Mutations in an antibody Fv against a peptidase inhibitor I78 family protein

The target is a peptidase inhibitor I78 family protein from unclassified Alphaproteobacteria.

Target sequence: MAGSDMPESSMPGSDVDESDMSMGEEAAADEAAAGCQAAADALGVWIGKSYEEAKGDIEAGEGVAMIRVIRPDQAVTQDFRPDRLNVELDAEDNVTRIYCG

Starting Fv, numbered sequentially along each chain: VH: EVQLLESGGGLEQPGGSLRLSCVVSGFTVSELNFNWVRQAPGKGLEWVAIIRYEEGRKYHADSVKGRFTISRDDSKNTLFLQMNNLRAEDTAVYYCTTKVQYRGEPEISFWGQGTLVTVSS VL: DIVMTQSPLSLPVSPGEPASISCRSTQSLLYGGQNYLDWYLQKPGQSPQLLIYLASKRASGVPDRFSGSGSGTYFTLKISRVEAEDFGVYYCVQMLEDPSTFGQGTKLEIK

In silico complex, binder last:
């Protein structure tokens, strides 16, 4: 399932185009995506460095609703979360990539 | 090796209960989104429920809401579907399934073999 | 709920010929620049398998004769040259909201 955390009806349960009634949700998703992207850009200085050293800065990042740490060979959910910061690690727990999704 | 193994299907009367299990190997059940999907005899597929990894949030199809509950037991790496107040229209093969992506690879789905639930007077 | 409607419901095809299946949703599936639409194949006696995700991307192990296209509310699955292993029932699935919903299925069968 897509990684949306929208309500059960994802919009208040109508077959009317819920995107109109959910403009606040879409706008909030755009803000969350922008916030996550800004955090990912700022945290890029940690690429190539130990996750243990970067962890404090990553967890303190503004505009990030959640963080997913991904190790080599780890299978991950197939959903898109514009507010989820992904931190990829190599086998020595060094940060190799930081991105939203 | 990844495996999803369903069990717990069987014959039950209307109003009865069953609990389906899906033992997960090769993945940690709390790290992925897991689903139940059913298929009535001679019919198409119907999504029944999902449990999401983030907060363990659960979503159920309207046709089963209030009667079925998806859950997981992390210590046994097992997904469940508790089915209460069964109806004839719940007769189906029930599949557990997850969809994942490994780094740098396309998506892949994993499905169990299915377990048959028959609800008959 | 988002209703998914497939056409045709039955598609007789000879091996070697192309096939095309359409899928329409009652709401746009476009969100965040992606179309949350999957295609699945269920062969006789087997569990379903993912073919296409995000409307156009092939799942792992899926040959390139399968392609998906479309956006918003209208989507198409094409098989450039049907092979013997391609027969079965094809489903489109919206993946935008919970609950996910399947189309009715299209049975691809030997002409």
């Amino acid at each position: 399932m897509a990684g949306s955390d929208m309500p059960e009806s994802s919009m208040p349960g109508s077959d009317v185009d819920e995107s109109d009634m959910s403009m606040g949700e879409e706008a909030a998703a755009d803000e969350a995506a922008a916030g996550c992207q800004a955090a990912a850009d700022a945290l890029g200085v940690w690429i190539g460095k130990s996750y243990e050293e970067a962890k404090g800065d990553i967890e303190a990042g503004e505009g990030v609703a959640m963080i997913r740490v991904i190790r080599p060979d780890q299978a991950v959910t197939q959903d898109f979360r514009p507010d989820r910061l992904n931190v990829e690690l190599d086998a020595e727990d060094n940060v190799t990539r930081i991105y939203c999704g | 090796e990844v495996q999803l193994l369903e069990s717990g299907g069987g014959l039950e009367q209307p109003g009865g209960s069953l609990r389906l299990s899906c033992v997960v190997s090769g993945f940690t059940v709390s790290e992925l989104n897991f689903n139940w999907v059913r298929q009535a005899p001679g019919k198409g597929l119907e999504w029944v429920a999902i449990i999401r990894y983030e907060e363990g949030r659960k979503y159920h199809a309207d046709s089963v809401k209030g009667r079925f509950t998806i859950s997981r037991d992390d210590s046994k790496n097992t997904l469940f579907l508790q089915m209460n107040n069964l109806r004839a229209e719940d007769t189906a093969v029930y599949y557990c399934t997850t969809k994942v992506q490994y780094r740098g690879e396309p998506e892949i789905s994993f499905w169990g073999q299915g377990t048959l639930v028959t609800v008959s007077s | 709920d988002i209703v998914m409607t497939q056409s045709p419901l039955s598609l007789p095809v000879s091996p070697g010929e192309p096939a095309s299946i359409s899928c329409r949703s009652t709401q746009s599936l476009l969100y965040g620049g992606q179309n949350y639409l999957d295609w699945y194949l269920q062969k006789p006696g087997q569990s379903p398998q993912l073919l296409i995700y995000l409307a156009s991307k092939r799942a792992s192990g899926v040959p390139d004769r399968f392609s998906g296209s479309g956006s918003g509310t209208y989507f198409t699955l094409k098989i450039s040259r049907v092979e013997a292993e391609d027969f079965g029932v094809y489903y489109c699935v919206q993946m935008l909201e919970d609950p996910s919903t399947f189309g009715q299925g299209t049975k691809l069968e030997i002409k």

All structures and effects on binding here are computed estimates, not measured results.

1. Does lysine in place of light-chain Glu97 make the binder stick better to the target? Prediction: No, binding stays roughly where it was. Neither version settles into a reliable pose, so no contacts explain the response to this CDR-L3 charge reversal. The starting design remains the reference, the best so far and the basis for the next design.

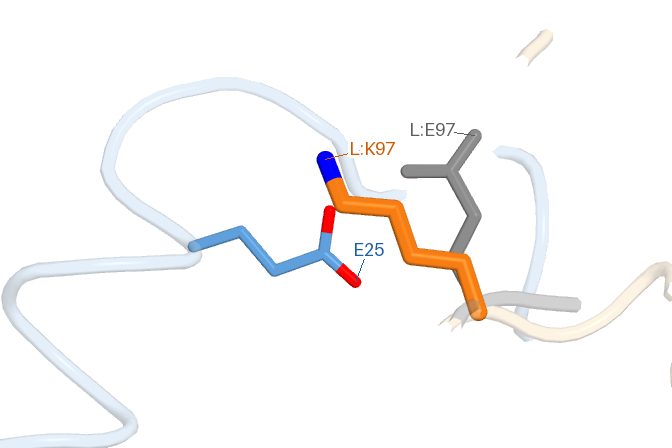
Lysine (orange) in place of light-chain Glu97 (gray, overlaid on the new pose), with target Glu25 (blue). Only one of the repeated predictions is pictured each time, with dashes for its possible hydrogen bonds; the text goes by what most predictions agree on, which may be fewer bonds.

2. Is phenylalanine in place of light-chain Leu96 expected to enhance or reduce affinity? Prediction: It is expected to enhance it, and this design becomes the reference. The complex now has a defined pose, although the new CDR-L3 ring makes no consistent target contact that would explain the gain.

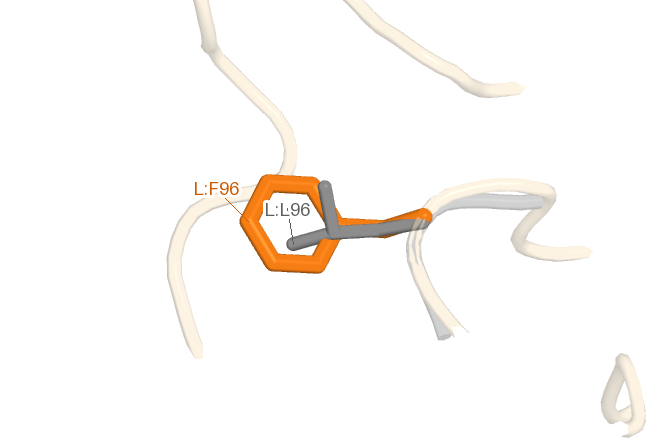
Phenylalanine in place of light-chain Leu96, with the old binder overlaid on the new pose.

3. Could histidine in place of light-chain Tyr31 give the binder a tighter hold? Prediction: No, a looser hold. The CDR-L1 tyrosine rests against target Phe80 and Pro82, whereas with histidine the binder's placement becomes uncertain. A smaller, more polar ring probably suits this hydrophobic patch less well, and tyrosine stays.

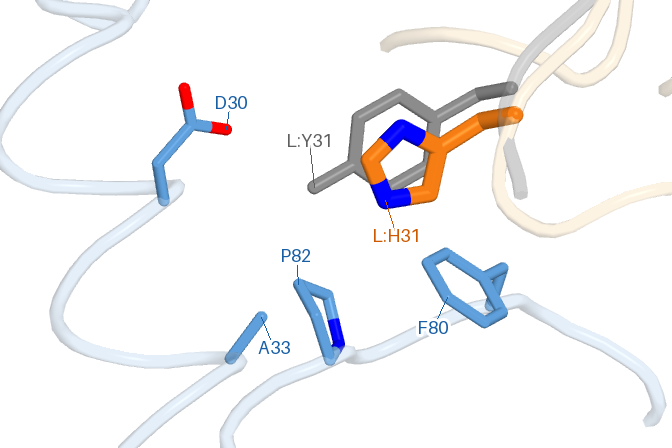
Histidine in place of light-chain Tyr31, with target Asp30, Ala33, Phe80 and Pro82.

4. With leucine in place of heavy-chain Arg52, how does the binder compare with the reference? Prediction: It binds worse, so arginine is kept. This CDR-H2 arginine forms a salt bridge with target Asp79, despite lying near the like charge of target Arg81. Leucine cannot make that bridge and yields no dependable pose, suggesting that the attraction outweighs the repulsion.

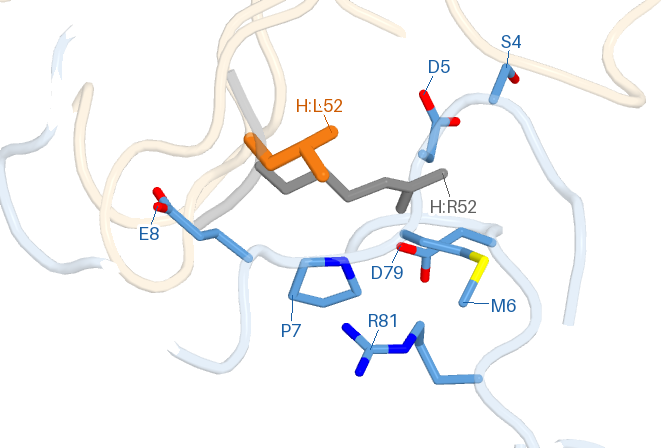
Leucine in place of heavy-chain Arg52, with target Ser4 to Glu8, Asp79 and Arg81.

5. Is phenylalanine in place of heavy-chain Leu32 a gain-of-affinity mutation? Prediction: Yes, affinity improves, making this the reference. The CDR-H1 leucine touches target Val76 and Thr77; the larger ring also reaches Ala75, plausibly burying more nonpolar surface. Elsewhere, heavy-chain Lys99 gains a backbone hydrogen bond with target Gln78, and heavy-chain Lys65 meets target Asp20. Heavy-chain Arg57 loses its salt bridge to target Glu18, and heavy-chain Tyr102 leaves target Gln74.

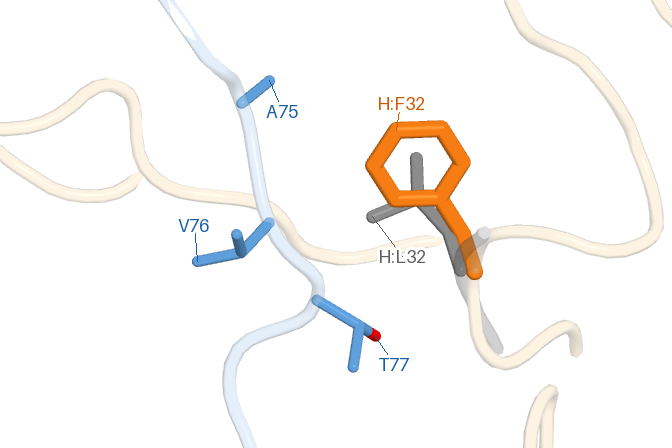
Phenylalanine in place of heavy-chain Leu32, with target Ala75, Val76 and Thr77.

6. Does the binder stick better with lysine in place of heavy-chain Arg57, phenylalanine in place of light-chain Met95 and histidine in place of light-chain Glu97? Prediction: Yes, binding improves, and all three enter the reference. Arg57 touches target Glu18 but sits near positive target Arg81, while lysine makes no lasting contact. Met95 only grazes target Phe80, whereas phenylalanine lies against target Asp79. His97 reaches target Met21, where glutamate had no regular partner. The pose shifts, and heavy-chain Glu54 gains a salt bridge with target Arg84, so no single mutation can take the credit.

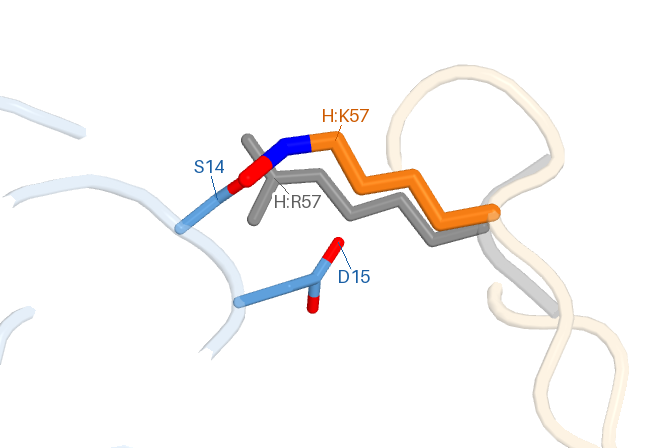
Lysine in place of heavy-chain Arg57, with target Ser14 and Asp15 and the old binder overlaid on the new pose.

7. Are tryptophan in place of heavy-chain Val100 and tyrosine in place of heavy-chain Arg103 expected to enhance or reduce affinity? Prediction: They are expected to reduce it greatly, and neither is kept. In CDR-H3, tryptophan touches target Ala75 just as valine does. Tyrosine lies against target Ile70, Pro72 and Glu88, but forfeits arginine's salt bridge to Glu88 and hydrogen bonds to the Ile70 and Leu89 backbone. Heavy-chain Phe27 and light-chain Tyr31 also lose packing. The rings may be too bulky, though their effects cannot be separated.

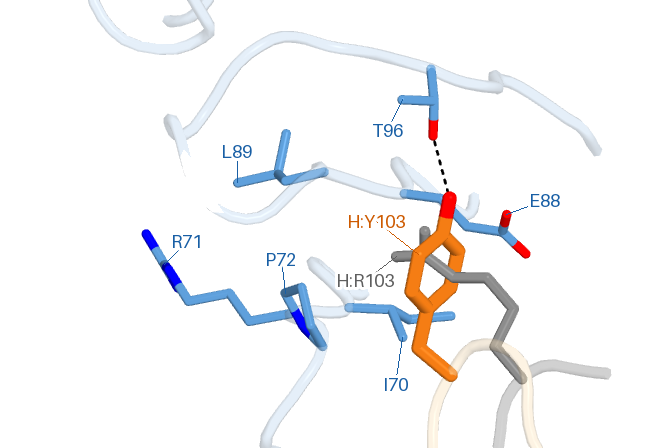
Tyrosine in place of heavy-chain Arg103, with target Ile70, Pro72, Glu88 and Leu89.

8. Could arginine in place of heavy-chain Lys57, with tyrosine in place of heavy-chain Gln101, tighten the hold? Prediction: No, the hold stays similar, and the reference stands. Arginine again approaches the like charge of target Arg81. Tyrosine keeps the backbone hydrogen bond with target Val76, but trades glutamine's hydrogen bond to target Gln78 for broader packing along Val76, Thr77 and Gln78.

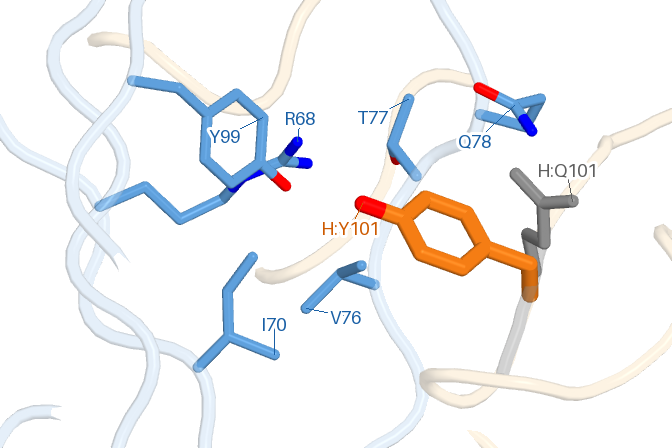
Tyrosine in place of heavy-chain Gln101, with target Val76, Thr77 and Gln78.

9. Is tyrosine in place of heavy-chain Gln101, on its own, a gain-of-affinity mutation? Prediction: No, affinity is about unchanged, and the reference stays. The ring again covers target Val76 to Gln78, now also hydrogen-bonding to target Tyr99. Lost hydrogen bonds to target Gln78 and Ile70 may offset this. Comparison with design 8 suggests that lysine versus arginine at heavy-chain position 57 matters little.

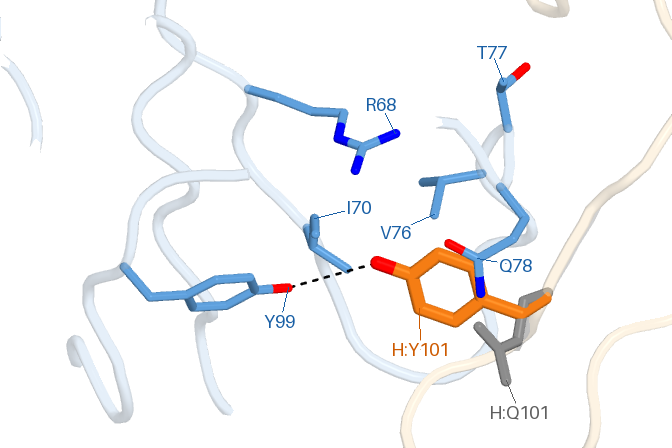
Tyrosine in place of heavy-chain Gln101, with target Ile70, Val76 to Gln78 and Tyr99.

10. With aspartate in place of heavy-chain Tyr53, how does the binder compare with the reference? Prediction: It binds far worse, so tyrosine stays. This CDR-H2 tyrosine leans on target Thr77 and hydrogen-bonds to target Arg84. Aspartate only brushes Thr77 and, despite its complementary charge, seems too short to reach Arg84. The pose moves, and heavy-chain Lys99 loses its backbone hydrogen bond and packing with target Gln78.

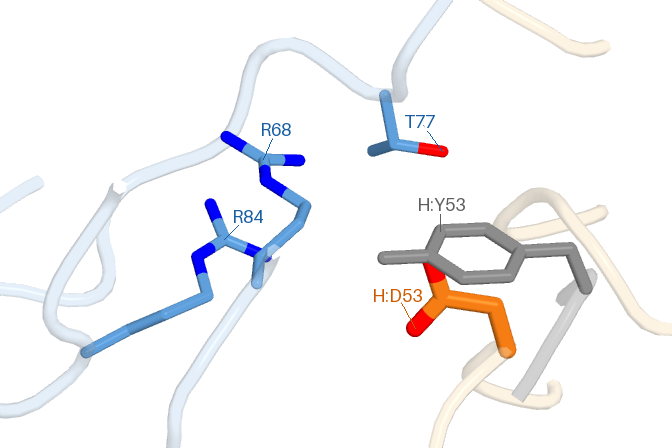
Aspartate in place of heavy-chain Tyr53, with target Arg68, Thr77 and Arg84.

11. Do tyrosine in place of heavy-chain Gln101 and leucine in place of heavy-chain Arg103 make the binder stick better? Prediction: Yes, binding improves, and both join the reference. In a shifted pose, leucine replaces arginine's salt bridge and hydrogen bonds with packing against target Ile70, Arg71, Pro72 and Glu88. Tyrosine spans target Val76 to Gln78, and heavy-chain Val100 gains contact with Val76. Since Tyr101 alone is neutral, leucine appears to make the difference, at least alongside it. A compact, uncharged side chain may fit best beside target Ile70 and the positive Arg71.

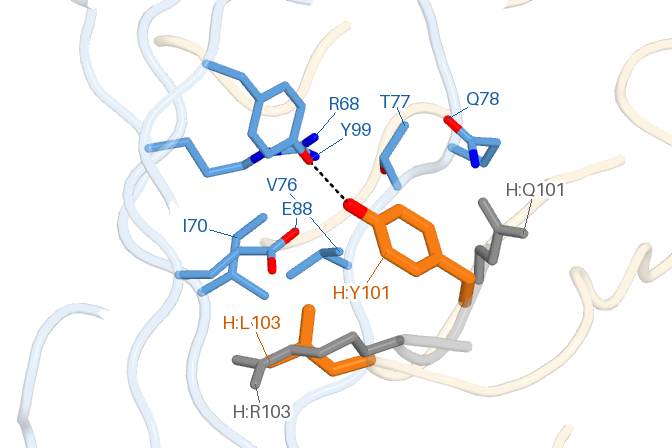
Leucine in place of heavy-chain Arg103 and tyrosine in place of heavy-chain Gln101, with target Ile70, Val76 to Gln78 and Glu88.

12. Is proline in place of light-chain Asp98 expected to enhance or reduce affinity? Prediction: It is expected to do neither, and it is not kept. This CDR-L3 position has no persistent target contact in either form. New heavy-chain contacts with target Asp17 and Glu18 may balance the loss of the salt bridge between heavy-chain Arg52 and target Asp79.

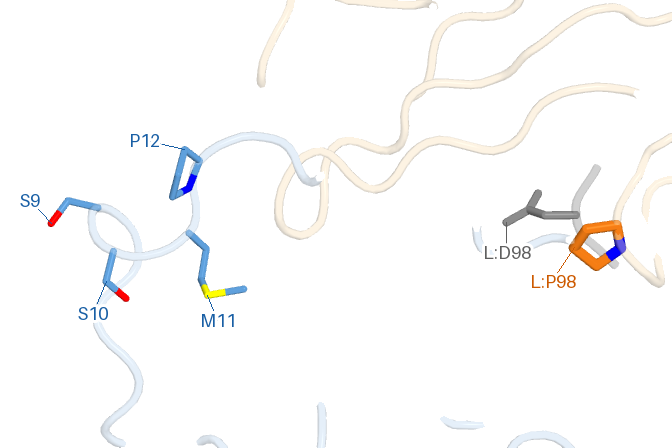
Proline in place of light-chain Asp98, with target Ser9 to Pro12.

13. Could glutamate in place of heavy-chain Tyr101 give a tighter hold? Prediction: No, a looser hold, so tyrosine remains. Glutamate preserves the backbone hydrogen bond to target Val76 and packing with Val76 and Gln78, but misses Thr77. As the pose shifts, heavy-chain Phe32 picks up target Thr77 and heavy-chain Val100 loses target Val76. Burying a charge here probably costs more than burying neutral glutamine or tyrosine.

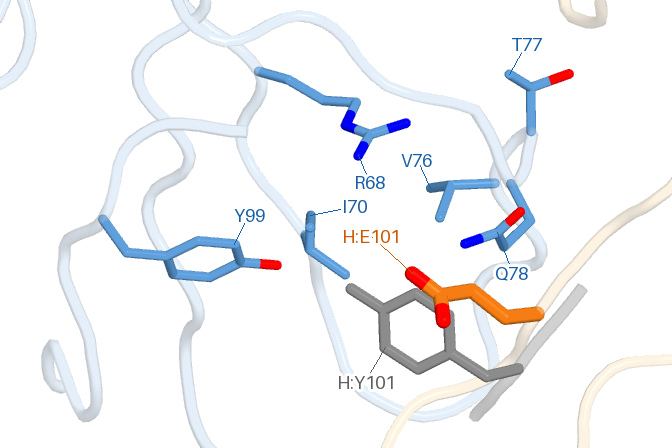
Glutamate in place of heavy-chain Tyr101, with target Arg68 and Val76 to Gln78.

14. With alanine in place of Tyr53, serine in place of Tyr102 and lysine in place of Leu103, all heavy-chain mutations, how does the binder compare with the reference? Prediction: It binds far worse, and none is kept. Alanine loses tyrosine's contacts with target Thr77 and Arg84. Serine merely skims target Gln74 and Ala75, where tyrosine covers Asp73 to Ala75. Lysine exchanges leucine's packing for glancing contacts around target Glu88, and the pose shifts. Lost packing is the likely cause, but each mutation's share is unknown.

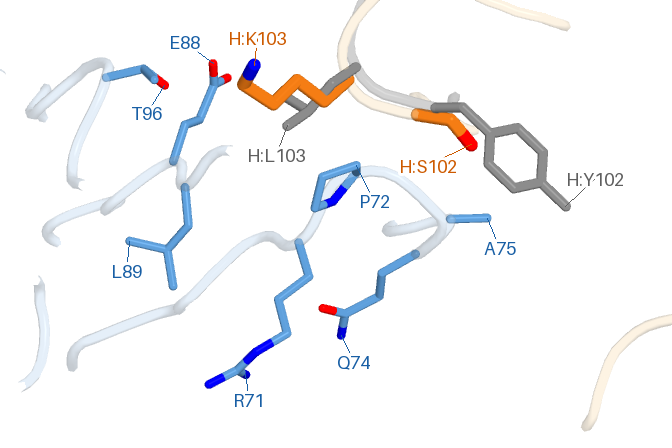
Lysine in place of heavy-chain Leu103 and serine in place of heavy-chain Tyr102, with target Arg71, Pro72, Gln74, Ala75 and Glu88.

15. Is arginine in place of heavy-chain Tyr59 a gain-of-affinity mutation? Prediction: No, affinity is about unchanged, and the reference stands. The CDR-H2 tyrosine has no stable partner, while arginine meets target Glu18 and Ser19 in a shifted pose. Its heavy-chain neighbors add hydrogen bonds to target Asp17 and Glu18. As in design 12, extra contacts with this stretch bring no evident net benefit.

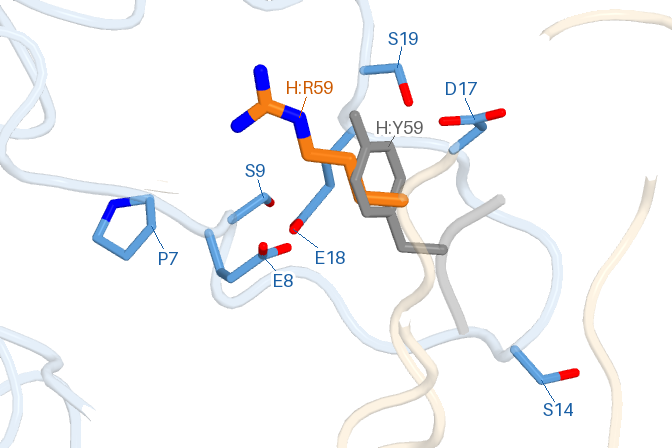
Arginine in place of heavy-chain Tyr59, with target Asp17, Glu18 and Ser19.

The best overall is design 11, which has a confidently modelled interface and is predicted to bind far better than the starting Fv. It carries heavy-chain Phe32, Lys57, Tyr101 and Leu103, and light-chain Phe95, Phe96 and His97.

Its sequence: VH: EVQLLESGGGLEQPGGSLRLSCVVSGFTVSEFNFNWVRQAPGKGLEWVAIIRYEEGKKYHADSVKGRFTISRDDSKNTLFLQMNNLRAEDTAVYYCTTKVYYLGEPEISFWGQGTLVTVSS VL: DIVMTQSPLSLPVSPGEPASISCRSTQSLLYGGQNYLDWYLQKPGQSPQLLIYLASKRASGVPDRFSGSGSGTYFTLKISRVEAEDFGVYYCVQFFHDPSTFGQGTKLEIK

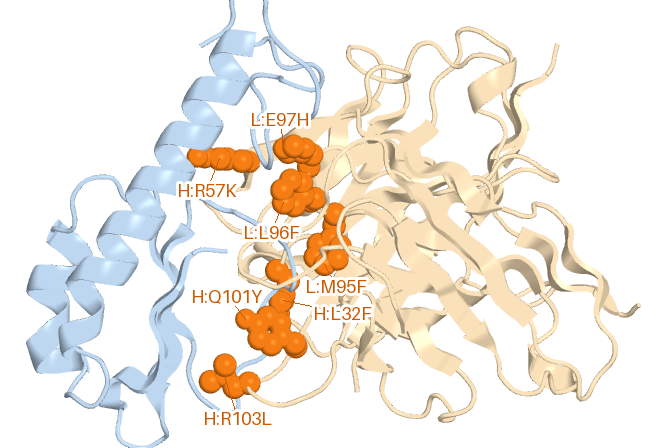
The final complex, with the target pale blue, the binder pale orange and side chains that differ from the start as orange spheres.

The predictions favor a binder that follows the target loop from Arg71 to Pro82. Heavy-chain Lys99 and Tyr101 pair with the backbone of target Gln78 and Val76, while aromatic heavy-chain Phe32 and Tyr102 cover target Asp73 to Val76. Heavy-chain position 101 does best when neutral, and position 103 with leucine against target Ile70 to Pro72. Also favored are heavy-chain Arg52 opposite target Asp79, and heavy-chain Tyr53 reaching target Thr77 and Arg84. Light-chain aromatics at 31, 95 and 96 end up around target Asp79, Phe80 and Pro82.

The predictions disfavor acidic residues at heavy-chain 53 or 101, leucine at heavy-chain 52, smaller replacements for the interface tyrosines, and bulky rings at heavy-chain 100 and 103 together. They give little reward for added contacts with target Asp17 to Ser19.